# Designing a nanobody against UbiT

The target is the ubiquinone biosynthesis accessory factor UbiT from Alteromonadaceae.

Target sequence: MLTRLKRSLVKEMPRVLSLPAKYCPFSLQSLVIEKALAVSFAEAIEDGDLDFLEQRHLKLTVSDLNASWYITFSQQKLQVQAKADTVDVSFSGELNDFVLMMGRQEDPDTLFFQRRLKIEGDTELGLELKNLLDNLDIDDLPNWVKAALTQSAELVAQYQPA

Starting nanobody, numbered sequentially along the chain: QVKLQESGGGLVQPGGSLRLSCASSVPLSSFDAVGWYRQAPGKQRELVAGIKSDGITFYADSVKGRFTISRDDAKNTVFLQMNSLTTEDTAVYYCNAARLKNWFITDYWGQGTQVTVSS

A model of the two together, with the target as the first chain:
């Protein structure tokens, strides 16, 4: 009984979460996301590891939330936009698959082979993005971000549908 | 260069079994994953099963428990054992091999073999 409830929750949670995102103004979404990015990548920004995004746009799509964000780097910060004239690299997938990857519960290569995650566009920019994410030290993230990520990833890994 | 050749397709009655084979012109170890896709008339090509170089397998939900993927590196051949076939399994089956570099996938495809499940 409890196991089936947890499995159903993991399966249905992305649809439930898409409702608040639909009704939340983009300006509030971008503010929250930009703050989280600034905190999470503070060292990488200071080290110049995000300069590859200057005047470029990464499109991040969470397909089951029906949400996309355009991310660029300007004025020493990651900026989140609702639209962009160009997309230099596109990273897409469903919420739970991003959570599995970022929480280190699944090998990203496996997710890409299964076509659960997809990256398209400029391969050199894609390499820079991969190196950035591979070098991200989860232990350096704020405690609330780290706790949320690790708990979500463990729940998804244990109870996701087969 | 890389050539993938499917065999083993054909006509089978519902409840029957078929075994598909895919021969590779290069060692299977040169790929990061190999597998099978299928495309029914009027539908998009979909993943059926795959096997990574480390032996980890994955399956579409619609075939779990009925289909089994395996590989024989000595023969450079990938197999798909298909049991308990239904008319919904009727499709052209394509062998796929993939190389992964920095999360970008390069795909190689076979010509396809027809599988028809009909009374």
């Amino acid at each position: 009984m409890l196991t089936r409830l947890k499995r159903s929750l993991v399966k249905e949670m992305p649809r439930v979460l898409s409702l608040p995102a639909k009704y939340c103004p983009f300006s509030l979404q971008s503010l929250v996301i930009e703050k989280a990015l600034a905190v999470s990548f503070a060292e990488a920004i200071e080290d110049g590891d995000l300069d590859f995004l200057e005047q470029r746009h990464l499109k991040l799509t969470v397909s089951d939330l029906n949400a996309s964000w355009y991310i660029t780097f300007s004025q020493q910060k990651l900026q989140v936009q609702a639209k962009a004239d160009t997309v230099d690299v596109s990273f897409s997938g469903e919420l739970n698959d991003f959570v599995l990857m970022m929480g280190r519960q699944e090998d990203p290569d496996t997710l890409f082979f299964q076509r659960r995650l997809k990256i398209e566009g400029d391969t050199e920019l894609g390499l820079e993005l991969k190196n950035l994410l591979d070098n991200l030290d989860i232990d350096d993230l704020p405690n609330w971000v780290k706790a949320a990520l690790t708990q979500s990833a463990e729940l998804v890994a244990q109870y996701q549908p087969a | 260069q890389v050539k993938l050749q499917e065999s083993g397709g054909g006509l089978v009655q519902p409840g029957g079994s078929l075994r598909l084979s895919c021969a590779s012109s290069v060692p299977l170890s040169s790929f990061d994953a190999v597998g099978w896709y299928r495309q029914a008339p009027g539908k998009q090509r979909e993943l059926v099963a795959g096997i990574k170089s480390d032996g980890i397998t994955f399956y579409a939900d619609s075939v779990k428990g009925r289909f089994t993927i395996s590989r024989d590196d000595a023969k450079n051949t990938v197999f798909l054992q298909m049991n308990s076939l239904t008319t919904e399994d009727t499709a052209v089956y394509y062998c796929n091999a993939a190389r992964l570099k920095n999360w970008f996938i390069t795909d190689y495809w076979g010509q396809g073999t027809q599988v028809t499940v009909s009374s």

Every structure and outcome here is a computer prediction, not a laboratory measurement.

## The surface around target F113 and R115

What happens when the nanobody takes K52I in CDR2 and I105L in CDR3?

Prediction: Binding is improved, and this design becomes the running best. Binder K52 forms a salt bridge with target D107 and a hydrogen bond with T110; isoleucine gives up both but still touches F113. Binder L105 keeps its predecessor's contacts with target F113 and R115 and loses F112. Elsewhere, binder N96 gains a hydrogen bond to R115, while binder A98 leaves F113. Nonpolar neighbours may suit the F113 ring, but neither substitution can be credited alone.

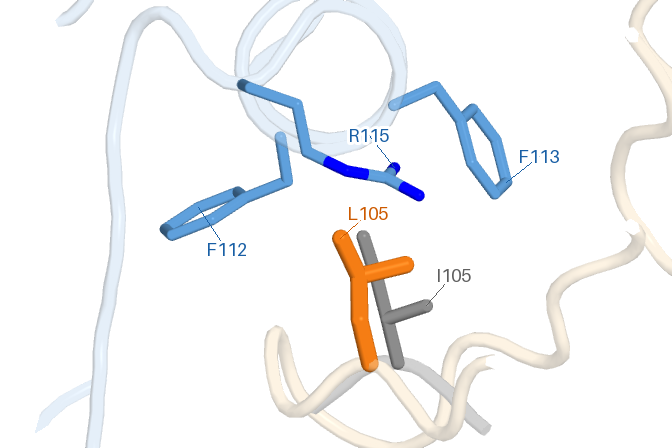
I105L beside target F112, F113 and R115, with the old side chain gray, the new one orange and the target blue. Dashes in these pictures mark polar contacts in a single prediction; only those that persist from model to model count as bonds in the text.

How does the running best respond to L100K and D107E in CDR3?

Prediction: Binding is sharply reduced. Binder L100 lies against target D109 and F113, and the binder's own D107 forms a salt bridge with target R115. The variant finds no reliable placement. A charge beside the ring or a longer acid could be responsible.

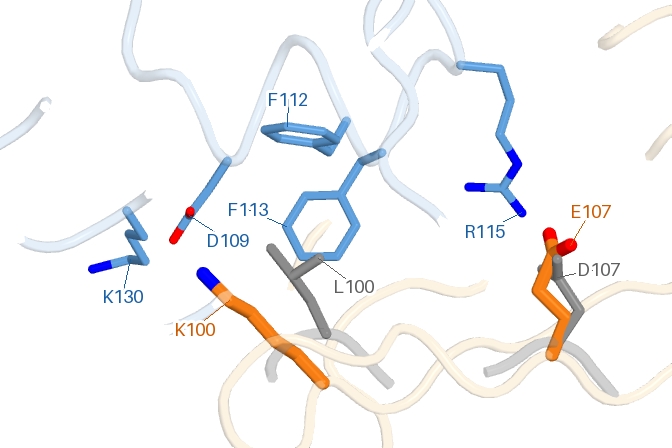
L100K and D107E, laid onto the earlier pose, near target D109, F113 and R115.

What about D107L alone in the binder?

Prediction: A large reduction in binding follows, with no dependable pose. Leucine is close to aspartate in size but cannot pair with target R115, which suggests that the salt bridge matters.

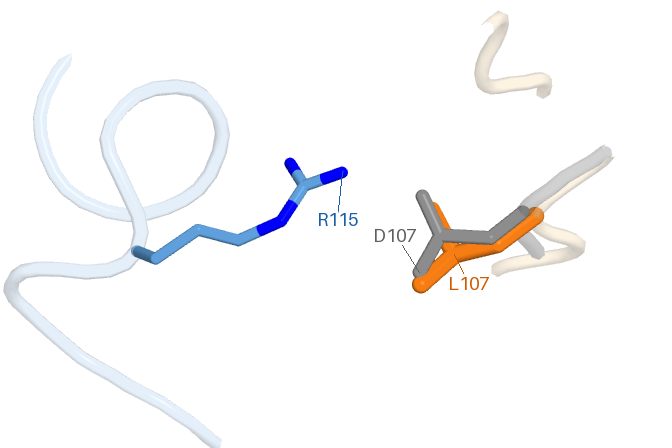
D107L, overlaid on the earlier pose, beside target R115.

## The strand and loop at target I119 to T123

What does F104L do in CDR3?

Prediction: Binding is greatly reduced. Binder F104 spreads across target I119, E120, G121, T123 and G126, whereas the leucine design has no clear position. Glycines leave the backbone exposed, and a flat ring probably covers it better than a smaller, branched chain.

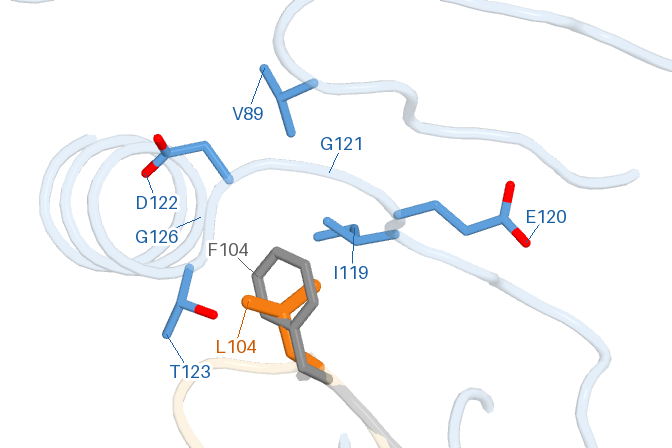
F104L among target I119, E120, G121, T123 and G126.

And F104Y at the same position?

Prediction: Binding is essentially unchanged, so the running best keeps phenylalanine. Tyrosine retains the old contacts except target G121 and adds a hydrogen bond to the D122 backbone. Binder W103 also gains one to target D109. The ring appears to be what counts, since the extra bonds bring no net benefit.

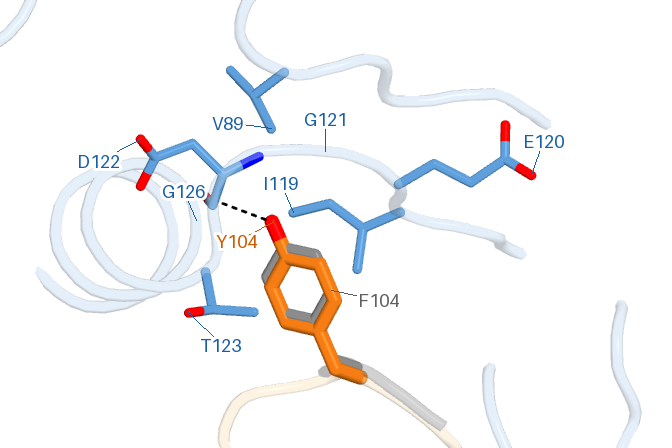
F104Y among target I119, E120, G121, D122, T123 and G126.

## The binder loops surrounding target F113 and R115

How does D32Y in CDR1 fare?

Prediction: It leaves binding much reduced. Binder D32 touches target F113, and although tyrosine could in principle stack there, no convincing complex emerges. The ring may be too bulky, or the loop may depend on aspartate for its shape.

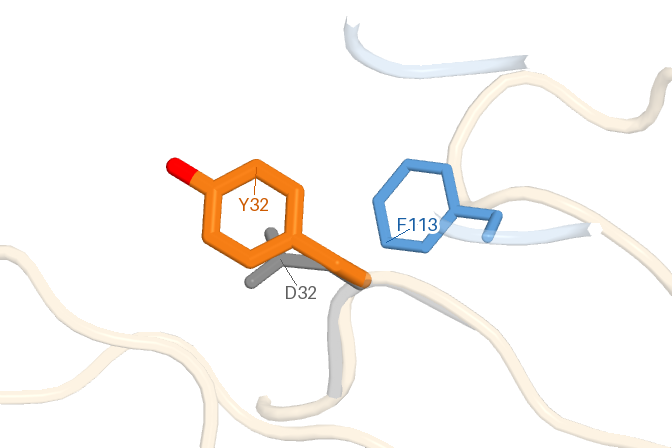
D32Y, placed on the earlier pose, beside target F113.

What follows from D107Q in the binder's CDR3?

Prediction: Binding is heavily reduced, and the docking becomes uncertain. Glutamine can form hydrogen bonds but lacks the charge that pairs with target R115. Together with the leucine result, this points to a need for the acid.

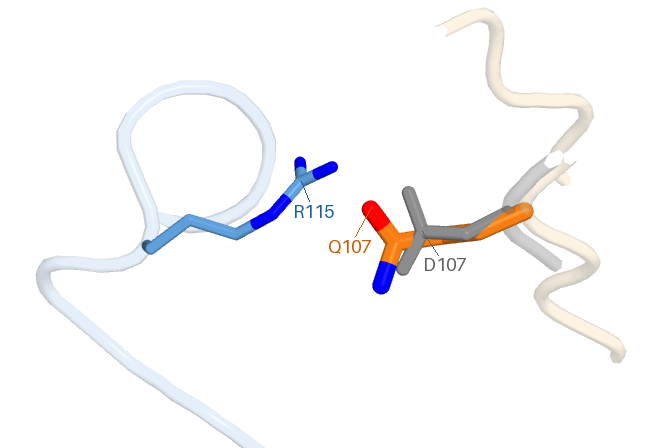
D107Q, superimposed on the earlier pose, beside target R115.

What is the effect of L100R with L105M, both in CDR3?

Prediction: The pair reduces binding severely. Both binder leucines touch target F113, with L100 also reaching D109 and L105 reaching R115. Arginine might pair with D109, yet no settled arrangement appears. Longer, more flexible chains may fit poorly, though their separate effects are unknown.

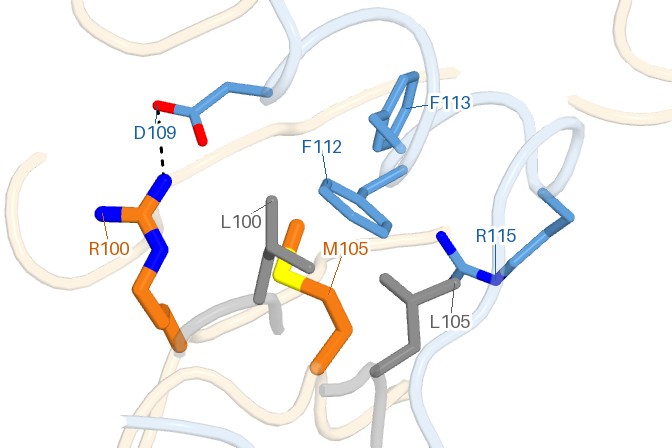
L100R and L105M near target D109, F113 and R115.

Where does binder L100F lead?

Prediction: Binding is again far reduced, without a trustworthy pose. Phenylalanine is nonpolar like leucine, so hydrophobicity alone seems insufficient beside target D109 and F113. All the replacements tried here are consistent with a space that fits leucine's shape.

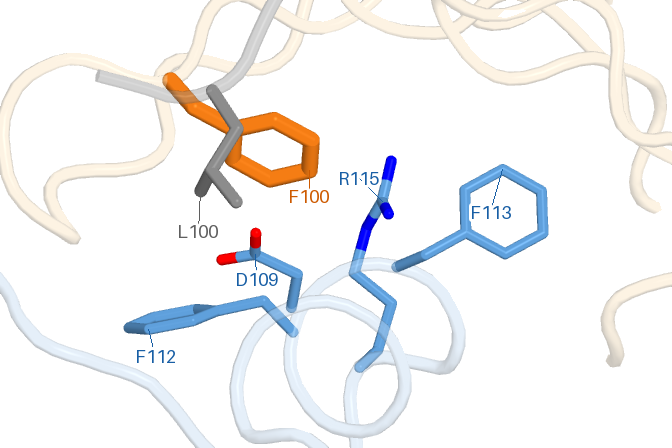
L100F near target D109, F112, F113 and R115.

What if D32Y in CDR1 is combined with F58Y in CDR2?

Prediction: The combination shows strongly reduced binding and no well-defined complex. In the running best, binder D32 meets target F113 and binder F58 meets Q114. Because D32Y has a similar effect alone, this says little about the hydroxyl added at 58.

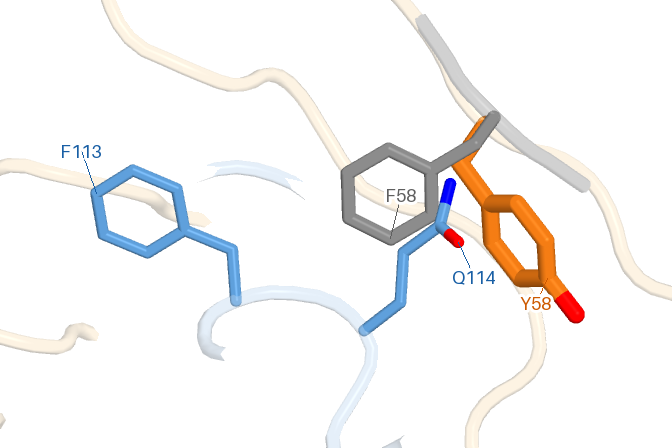
F58Y, laid onto the earlier pose, beside target F113 and Q114.

How does A33I in CDR1 compare with the running best?

Prediction: Binding is reduced by a wide margin. The methyl group of binder A33 already reaches target F113, and the isoleucine design cannot be placed with confidence. There is probably no room for a larger, branched chain.

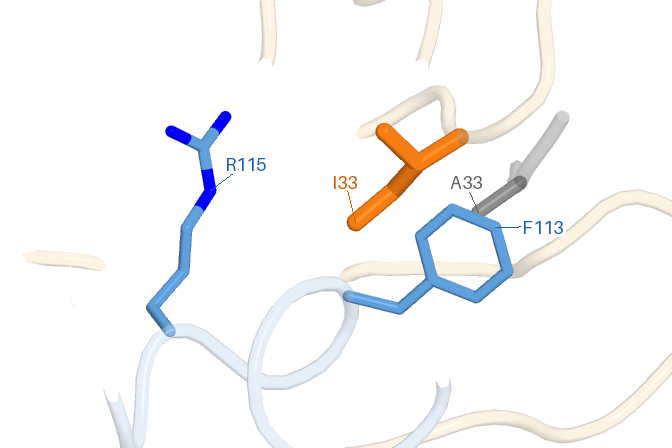
A33I near target F113 and R115.

What comes of N102D and L105F in CDR3?

Prediction: Together they leave binding greatly reduced and the pose unresolved. Binder N102 rests against target L127, and binder L105 against F113 and R115. A charge next to leucine could be costly, as could a ring crowding F113, but the two cannot be separated.

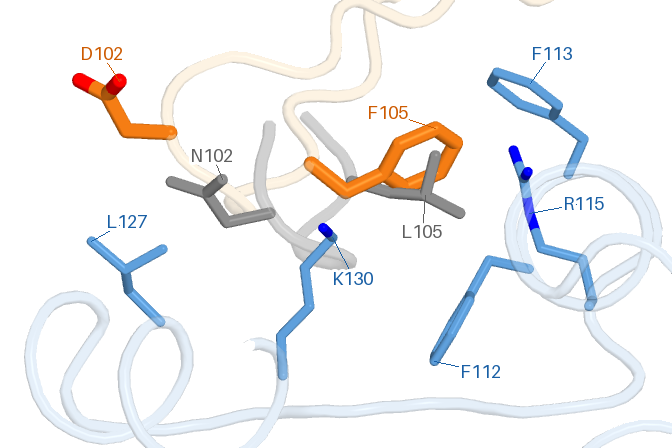
N102D and L105F, overlaid on the earlier pose, near target F113, R115 and L127.

## The CDR3 tip at the target helices, and the supporting loops

What does the CDR3 substitution W103Y do?

Prediction: Binding is improved, and Y103 is carried into the new running best. Tryptophan touches target F91, P108, F112, K130 and L133. Tyrosine loses F91, keeps the rest and forms a hydrogen bond with D134. Binder N102 now also reaches target G126 and K130, and binder F104 reaches D122. The smaller ring may let the loop settle closer while its hydroxyl engages the site's polar edge.

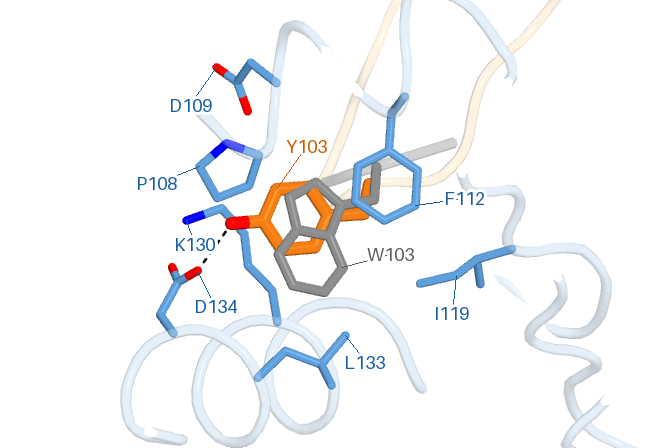
W103Y among target P108, F112, K130, L133 and D134.

What happens with Y103K in this loop?

Prediction: Binding is drastically reduced, with no credible docking. Lysine could pair with target D134, but it removes the ring that lies against P108, F112 and L133 and brings positive charge near K130. Either effect could be to blame.

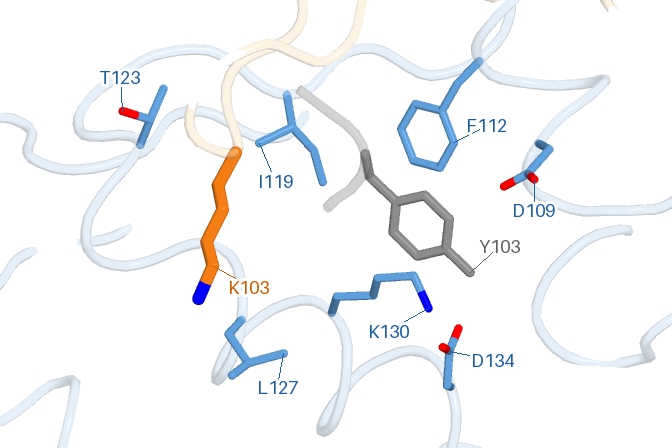
Y103K, placed on the earlier pose, near target F112, K130 and D134.

How does F58W in CDR2 turn out?

Prediction: The result is much reduced binding. Binder F58 now touches both target F113 and Q114, while the tryptophan design has no firm position. Its double ring is plausibly too wide for that spot.

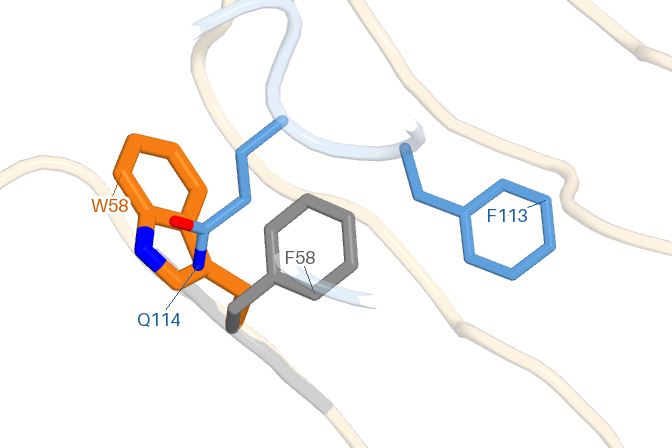
F58W, superimposed on the earlier pose, beside target F113 and Q114.

What do N102A and F104N do together in CDR3?

Prediction: They reduce binding steeply and leave the complex ill defined. Binder N102 touches target G126, L127 and K130, and binder F104 covers I119 through T123 as well as G126. Losing the ring is a likely cause, given F104L, although alanine may contribute.

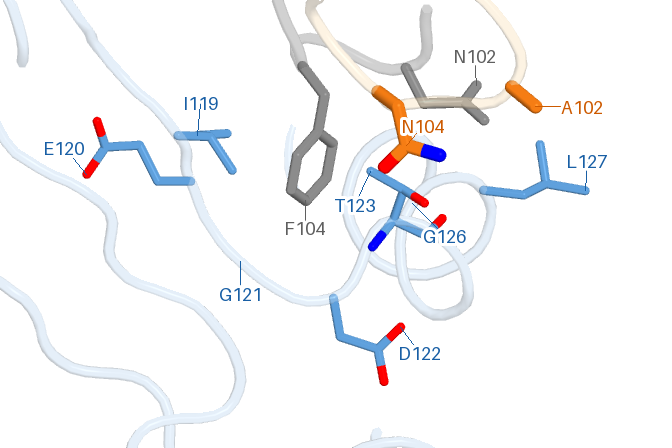
N102A and F104N, laid onto the earlier pose, near target I119 to T123, G126 and L127.

What is the outcome of V34A in CDR1?

Prediction: Binding is improved, making this the running best. Neither valine nor alanine at binder position 34 touches the target consistently, so the contacts do not explain the gain. A shift in the neighbouring D32 and A33 is one possibility.

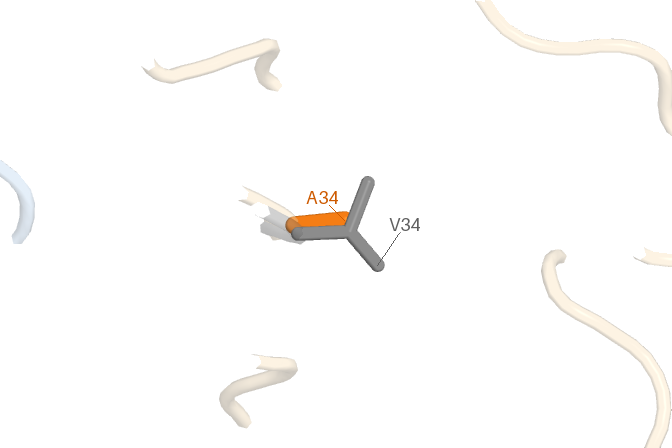
V34A in the binder, with no target residue close enough to draw.

And what does Y103D do in CDR3?

Prediction: Binding is very much reduced, and no reliable pose is found. Binder Y103 touches target P108, F112, I119, K130 and L133 and hydrogen bonds to D134. Aspartate offers little nonpolar surface and may be repelled by D134. Since both charges fare badly where tryptophan and tyrosine fit, the site seems to want an aromatic ring.

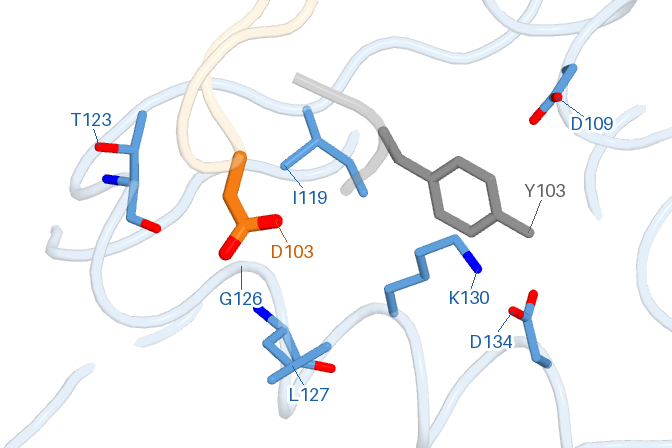
Y103D, overlaid on the earlier pose, near target I119, K130 and D134.

## What UbiT wants from a binder

The best design overall carries V34A, K52I, W103Y and I105L. Its modelled interface is confident, and its predicted binding is greatly improved over the start.

Final sequence: QVKLQESGGGLVQPGGSLRLSCASSVPLSSFDAAGWYRQAPGKQRELVAGIISDGITFYADSVKGRFTISRDDAKNTVFLQMNSLTTEDTAVYYCNAARLKNYFLTDYWGQGTQVTVSS

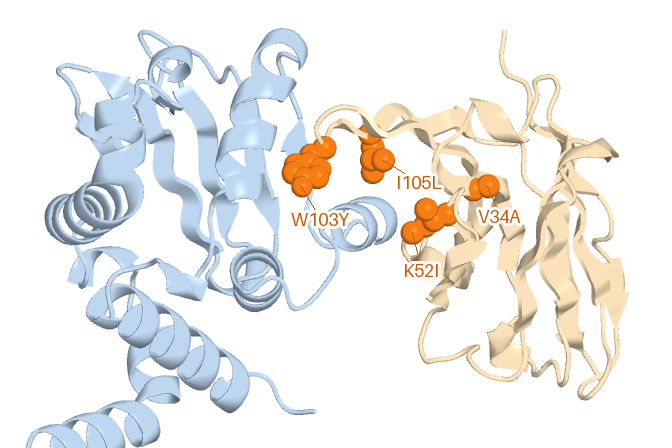
The final complex, with the target pale blue, the binder pale orange and the side chains that differ from the start as orange spheres.

The predictions favor a close-fitting, mostly nonpolar collar around target F113, formed by binder D32, A33, I52, F58, L100 and L105. Target R115 is best met by aspartate at binder 107, with a hydrogen bond from binder N96 alongside.

At the CDR3 tip, they favor adjacent aromatic rings. Tyrosine at 103 lies among target P108, F112 and L133 and bonds to D134, while phenylalanine or tyrosine at 104 covers the stretch around I119 to T123. Binder N102 adds contact with the target helix, though it is never changed alone. Away from the contact surface, alanine is preferred to valine at binder 34.

The models argue against bulkier side chains at binder 32, 33, 58 and 100, against neutral replacements for the aspartate at 107, and against giving up the ring at 103 or 104.